# Side-chain substitutions in a minibinder against a Bacillota recombinase

A protein surface that mixes hydrophobic side chains with charged groups and exposed backbone poses a double problem: a binder must bury the nonpolar parts without leaving the polar ones stripped of water and unpaired. The site considered here is such a surface, formed from helices, strands and loops of a resolvase/invertase-type recombinase catalytic domain-containing protein from Bacillota.

Target sequence: MNKKSAWIYCRIDAPEDIHGALKGQYERLETYASQMGFSVVGSSQDLGSGLHFDRPGLQAVLEAAKAESFQILLVDSVSRIGRDMAKTMNFIQTINGCRISIYSPMEGKIKLSDFIMPPFQLR

Starting minibinder, 79 residues: SSEEEKKIRFLEKLLKMGEKKLSPELREFLEEHIEEVKKDPKVDLNFYLLMYRMNVKRNGGELTKEEFEELVKEVKKIQ

Folding the sequences together gives this model.
């Protein structure tokens, strides 16, 4: 009976967490991990814009992923990863390449195939 | 701006289309993001459309290929 190990990542688009939003995300994800049978082995967080991916907390996720320290990445929503479509897809591809699955209570299992757009003529 | 107004209307359309298909949590999230567009007009509608589709699917619904493609075309006309 080996529980899959999980990393919790939280982010808000503000310079300070005066309303406890980061704590709220963490607690929801900790509850979700318990419900799914995951063992939380680490966490990181960021304050700031989702447009840039050089955030220290997100970089900690990447470092732990490359070190094979966990198997499941938990985010409150895919929007916590970022707000840039291409960069978010690249992040997901990188994480999946480390054999890590991404889950959100709002979106379920997050897959790169969820981001494939059909081809259309431009106007 | 006109683009910002069109983005807001698109998000409101998703909210109305999803009235009984979305989880209460994502409904509240989308309502919050409409306010965010008023503050930051550079929001990427494709991202919200994908979140919408994923949440509908998670709740046992489905956005058909035709419905999704029409929404994608609509977003491309806006941004």
């Amino acid at each position: 009976m080996n529980k899959k190990s999980a990393w919790i990542y939280c982010r808000i688009d503000a310079p300070e967490d005066i309303h406890g939003a980061l704590k709220g995300q963490y607690e929801r994800l900790e509850t979700y991990a318990s419900q799914m049978g995951f063992s939380v082995v680490g966490s990181s967080q960021d304050l700031g814009s989702g447009l840039h991916f050089d955030r220290p907390g997100l970089q900690a996720v990447l470092e732990a992923a490359k070190a094979e320290s966990f198997q499941i990445l938990l985010v409150d929503s895919v929007s916590r990863i970022g707000r840039d479509m291409a960069k978010t897809m690249n992040f997901i591809q990188t994480i999946n390449g480390c054999r890590i699955s991404i889950y959100s209570p709002m979106e379920g299992k997050i897959k790169l195939s969820d981001f494939i757009m059909p081809p259309f003529q431009l106007r | 701006s006109s683009e910002e107004e069109k983005k807001i209307r698109f998000l409101e359309k998703l909210l109305k289309m999803g009235e009984k298909k979305l989880s209460p949590e994502l409904r509240e999230f989308l309502e919050e993001h409409i306010e965010e567009v008023k503050k930051d007009p550079k929001v990427d509608l494709n991202f919200y459309l994908l979140m919408y589709r994923m949440n509908v699917k998670r709740n046992g619904g489905e956005l058909t290929k035709e419905e999704f493609e029409e929404l994608v075309k609509e977003v491309k006309k806006i941004q």

All structures and changes in binding described here come from computation, not experiment. Each mutant is built from, and compared with, the working design, meaning the best one up to that point. Substitutions always refer to the binder.

## 1. D44Y

D44, in a binder loop, only grazes target R83 and M85. Replacing it with tyrosine is predicted to weaken binding, and aspartate stays. The mutant cannot be placed reliably on the target, and the faint original contacts do not explain the loss.

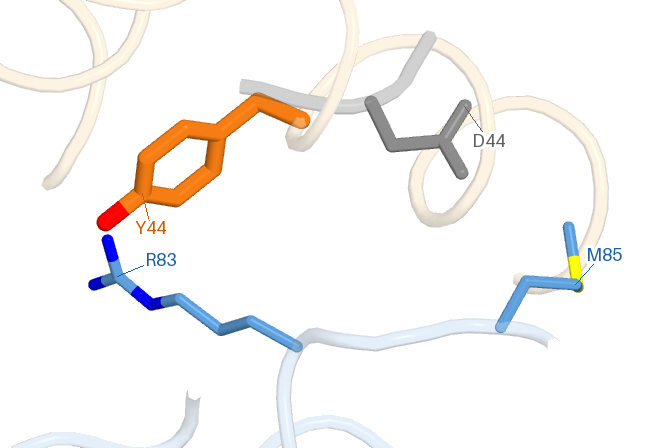
D44Y, laid onto the earlier design's pose, with the old side chain in gray, the new one in orange and target R83 and M85 in blue. Throughout, dashed lines are the polar contacts of just the one model drawn; the discussion ignores those that don't recur across predictions.

## 2. M54H

M54, on binder helix 3, lies against target E107 and D114. Histidine here is computed to be unfavorable and is not kept. No dependable structure emerges, but a flexible methionine plausibly fits along these acidic side chains better than a rigid, polar ring.

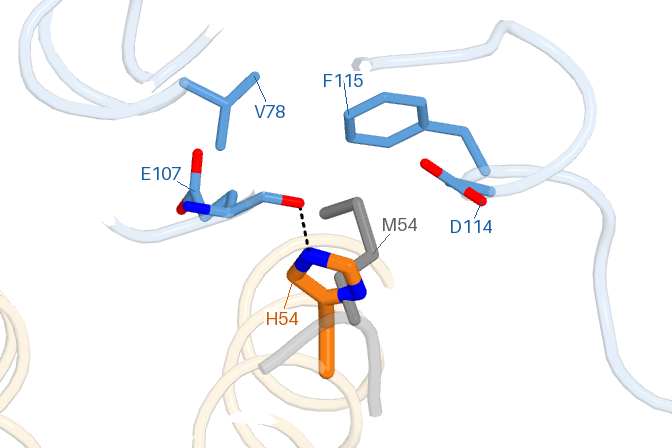
M54H with target V78, E107, D114 and F115.

## 3. K73E

This substitution reverses the charge of a helix 4 lysine that rests on target F120. Predicted binding is essentially unchanged, and the working design retains lysine. E73 makes no lasting contact, while binder F29 gains packing with target S79 and binder K57 no longer sits near the like-charged target K111. These shifts may offset each other, or the lysine contact may matter little.

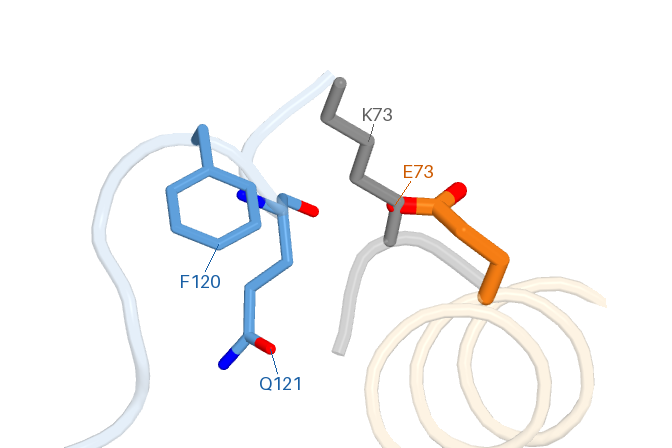
K73E with target F120 and Q121.

## 4. F47S

F47, on helix 3, nestles among target V78, S79, G82, R83, M85, T88 and F115. The serine mutant is less likely to bind, by the model, and is set aside. Its placement is uncertain, but a small polar side chain would presumably leave this pocket unfilled.

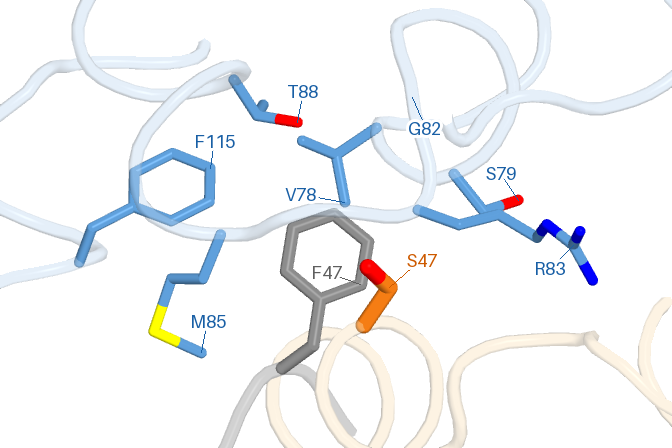
F47S amid target V78, S79, G82, R83, M85, T88 and F115.

## 5. R58N

R58, on helix 3, hydrogen-bonds to the backbone of target P105 and lies against E107 and G108. Asparagine is predicted to strengthen binding and enters the working design.

N58 hydrogen-bonds to the backbones of both target P105 and M106, and packs against M106 and E107. A short amide seems better matched to this exposed backbone than a long, mobile arginine. The gain comes even though binder R53 loses its hydrogen bond to target D114 and binder E69 leaves target P118.

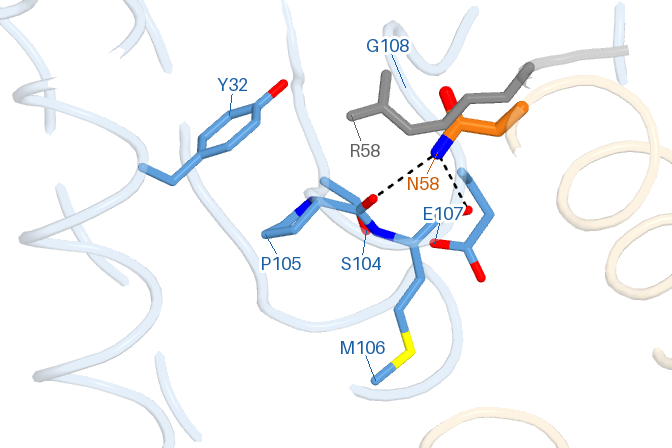
R58N beside target P105, M106, E107 and G108.

## 6. F47V

Valine replaces the F47 ring, which in the working design contacts target S79, G82, R83, M85, T88 and F115. The change is computed to be strongly unfavorable, so phenylalanine remains. V47 reaches only target S79 and M85, and a new contact between binder V43 and target R83 does not compensate. Taken with the serine mutant, this suggests that the pocket needs a large side chain and that hydrophobicity alone is insufficient.

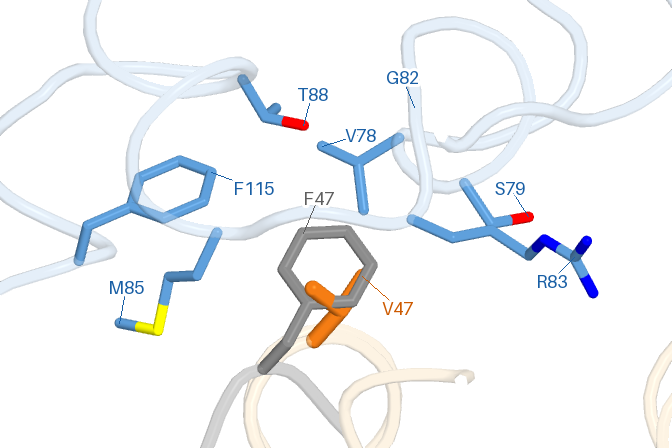
F47V with target S79, G82, R83, M85, T88 and F115.

## 7. D44M

Loop residue D44, now just brushing target M85, becomes methionine. By the model, this mutant is far less likely to bind, and it is dropped. As with tyrosine, no trustworthy complex results and the contacts offer no explanation. Aspartate may support the loop's shape in a way that neither larger, uncharged residue can.

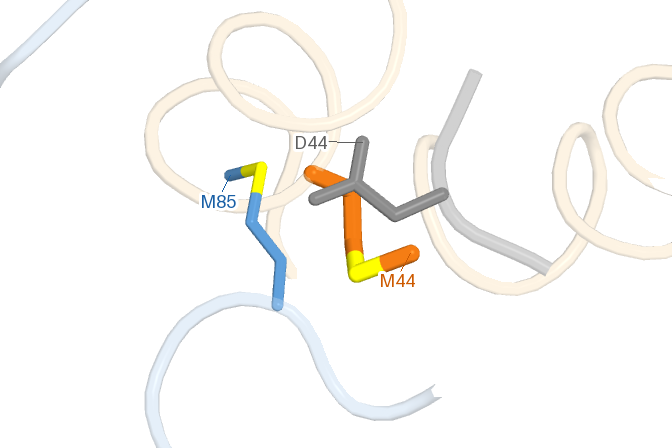
D44M next to target M85.

## 8. Y48L

Y48, on helix 3, has only marginal contact with target R83. Leucine is predicted to weaken binding and is not adopted. L48 has no persistent target partner, although binder R53 regains its hydrogen bond to the backbone of target D114. So small a change in contacts leaves the cause unclear, but the tyrosine may help to organize the binder itself.

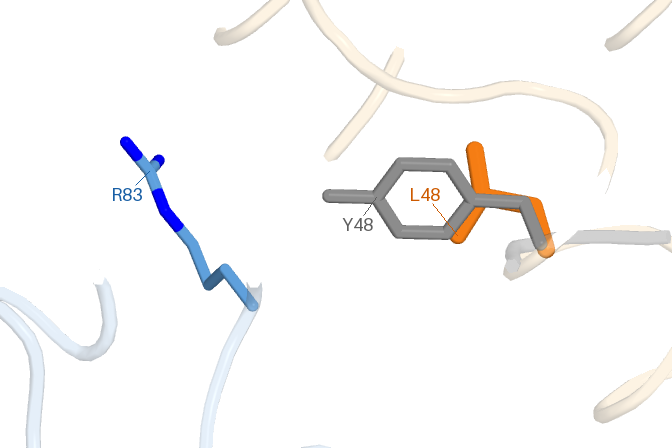
Y48L next to target R83.

## 9. N46V

N46, early in helix 3, lightly touches target M85 and M117. The computed effect of valine is unfavorable, and asparagine stays. V46 does pack against target M85 and F120, so added hydrophobic contact is no guarantee of improvement. One possible cost is that a β-branched residue suits a helix poorly.

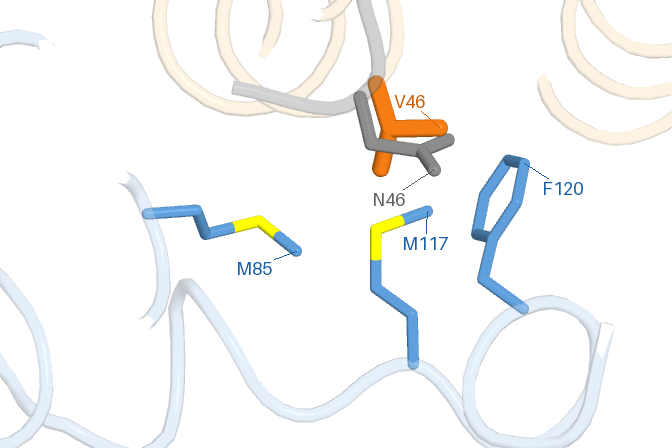
N46V with target M85, M117 and F120.

## 10. M54Y

Tyrosine replaces M54, which at this stage lies against target E107, D114 and F115. A large loss of binding is predicted, and methionine is retained. The mutant has no well-defined bound arrangement. Since histidine also fares poorly, the likely problem is fitting a stiff ring into a space suited to a slender chain.

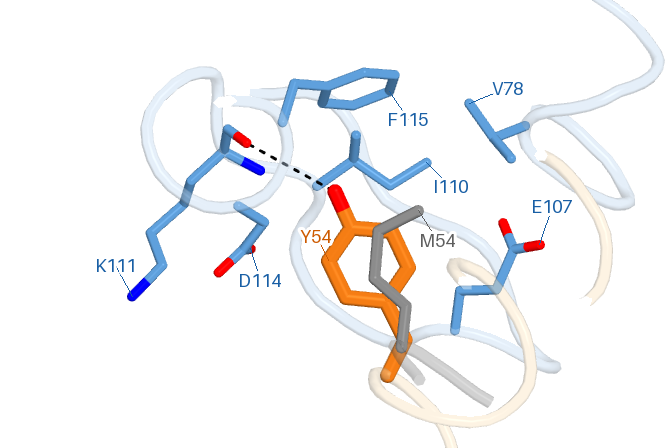
M54Y among target V78, E107, I110, K111, D114 and F115.

## 11. F68I

F68, on helix 4, covers the target loop residues M117 and P118. With isoleucine the design is less likely to bind, by the model, so F68 stays. I68 only skims target P118. Binder L50 and M54 gain contacts with target D114 and V78, respectively, while binder F47 loses target F115. The smaller side chain probably cannot span the gap to the loop.

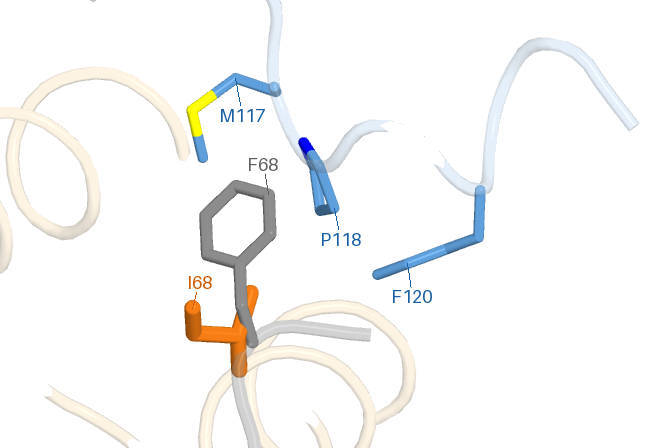
F68I facing target M117, P118 and F120.

## 12. N55I

N55, on helix 3, touches target M106 and hydrogen-bonds to E107. Isoleucine is computed to be favorable and is carried forward. I55 gives up the hydrogen bond and packs against both residues. Nonpolar contact with the methionine and the glutamate's carbon chain may be worth more than a polar bond that competes with water.

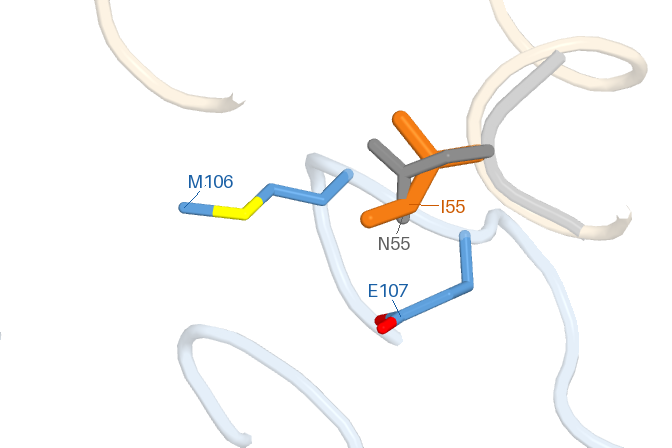
N55I with target M106 and E107.

## 13. H33D + F47Y

H33, on helix 2, touches and hydrogen-bonds to target S79, while F47 sits among target S79, R83, M85, T88 and F115. Together, aspartate at 33 and tyrosine at 47 are predicted to strengthen binding, and both join the working design.

D33 keeps the bond to target S79 and forms a salt bridge with R80. Y47 still fills the pocket and now hydrogen-bonds to target T88 and the backbones of V78 and G82. Elsewhere, binder E36 pairs with target R11, binder D40 engages target L51 and R83, and binder L50 loses target M85. The carboxylate plausibly complements an arginine-rich patch while the hydroxyl satisfies polar groups in the pocket, but this mutant cannot apportion the credit.

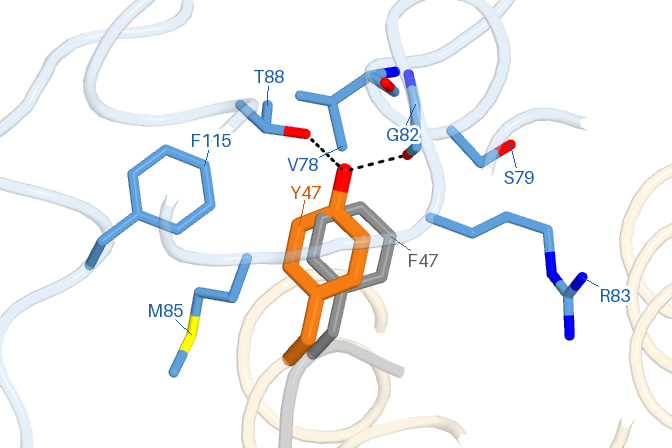
F47Y amid target V78, G82, R83, M85, T88 and F115.

## 14. D40L

D40, in a binder loop, rests on target L51 and hydrogen-bonds through its own backbone to target R83. Leucine makes the design more likely to bind, by the model, and is kept.

L40 packs against target L51 and R83, and binder P41 also reaches L51. Binder D33 now forms a salt bridge with target R83, although it approaches the like-charged target D13. Binder E36 loses salt bridges to target R11 and R80, and binder K39 loses a hydrogen bond to the backbone of target D13. Giving L51 a nonpolar neighbor in place of a carboxylate probably helps to outweigh these losses.

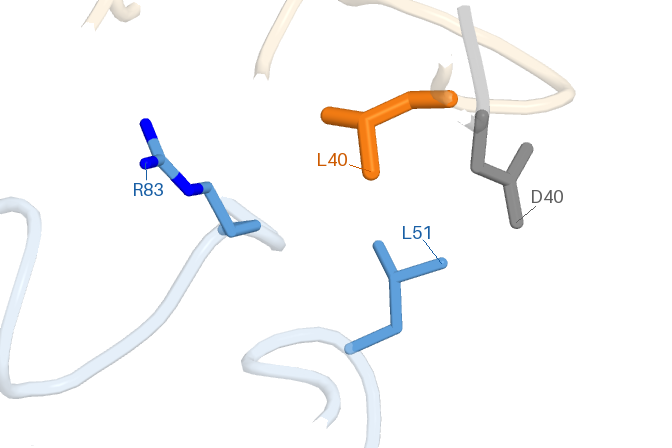
D40L beside target L51 and R83.

## 15. L26W + D33Y

Both substitutions put aromatic residues on helix 2. L26 contacts target M106, while D33 bonds to target S79 and R83 and lies near D13. The pair is computed to be highly unfavorable, and neither is retained. No reliable complex is obtained, so crowding by either ring and loss of the salt bridge all remain possible causes.

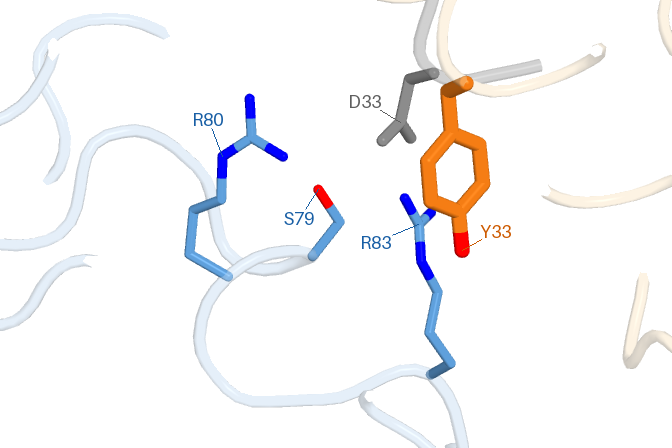
D33Y, laid onto the earlier design's pose, with target S79, R80 and R83.

## 16. D33A

Alanine removes the D33 carboxylate, which hydrogen-bonds to target S79, pairs with target R83 and sits close to target D13. This is predicted to weaken binding greatly, and aspartate stays.

A33 has no stable target contact. Binder E32 and E36 form salt bridges with target R80 and R83, respectively, but binder L26, F29 and E36 lose their respective packing against target M106, S77 and D13. D33 therefore appears to hold helix 2 in position, a role that neighboring acids do not take over.

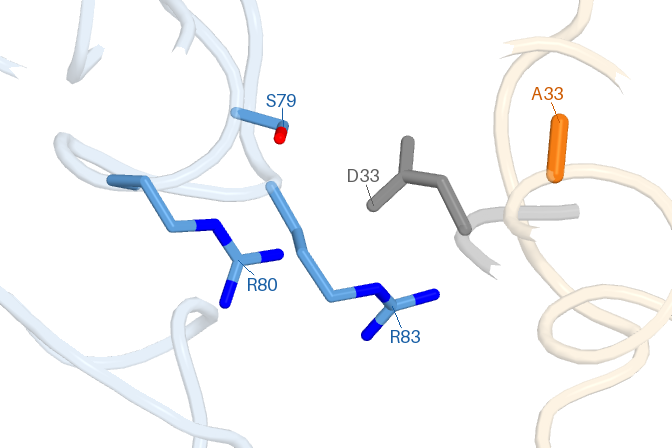
D33A with target S79, R80 and R83.

## The resulting design and the preferences of the site

The best design of the series is mutant 14, which carries H33D + D40L + F47Y + N55I + R58N. By the model, it is far more likely to bind than the starting design, and its interface is predicted with confidence.

Final sequence: SSEEEKKIRFLEKLLKMGEKKLSPELREFLEEDIEEVKKLPKVDLNYYLLMYRMIVKNNGGELTKEEFEELVKEVKKIQ

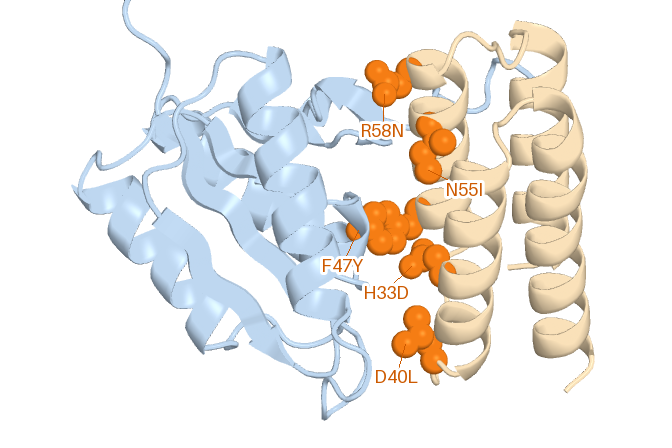
The whole final complex, with the target in pale blue, the binder in pale orange and the side chains that differ from the start as orange spheres.

The predictions favor an interface centered on binder helix 3. Position 47 calls for a large aromatic residue in the pocket around target V78, M85, T88 and F115, with tyrosine favored when introduced alongside D33. Further along, they favor flexible methionine at 54, nonpolar isoleucine at 55 against target M106 and E107, and a short amide at 58 to meet the backbone of target P105 and M106.

On the flanks, the preferred binder residues are aspartate at 33 for target S79 and R83, leucine at 40 for target L51, and phenylalanine at 68 to reach the loop around target P118. Binder position 73 tolerates a charge reversal.

The predictions argue against shrinking binder residues 47 or 68, placing a ring at 54, or removing the carboxylate at 33. They also favor D44, N46 and Y48 over the replacements tried, so a binder residue with little target contact should not be assumed free to change.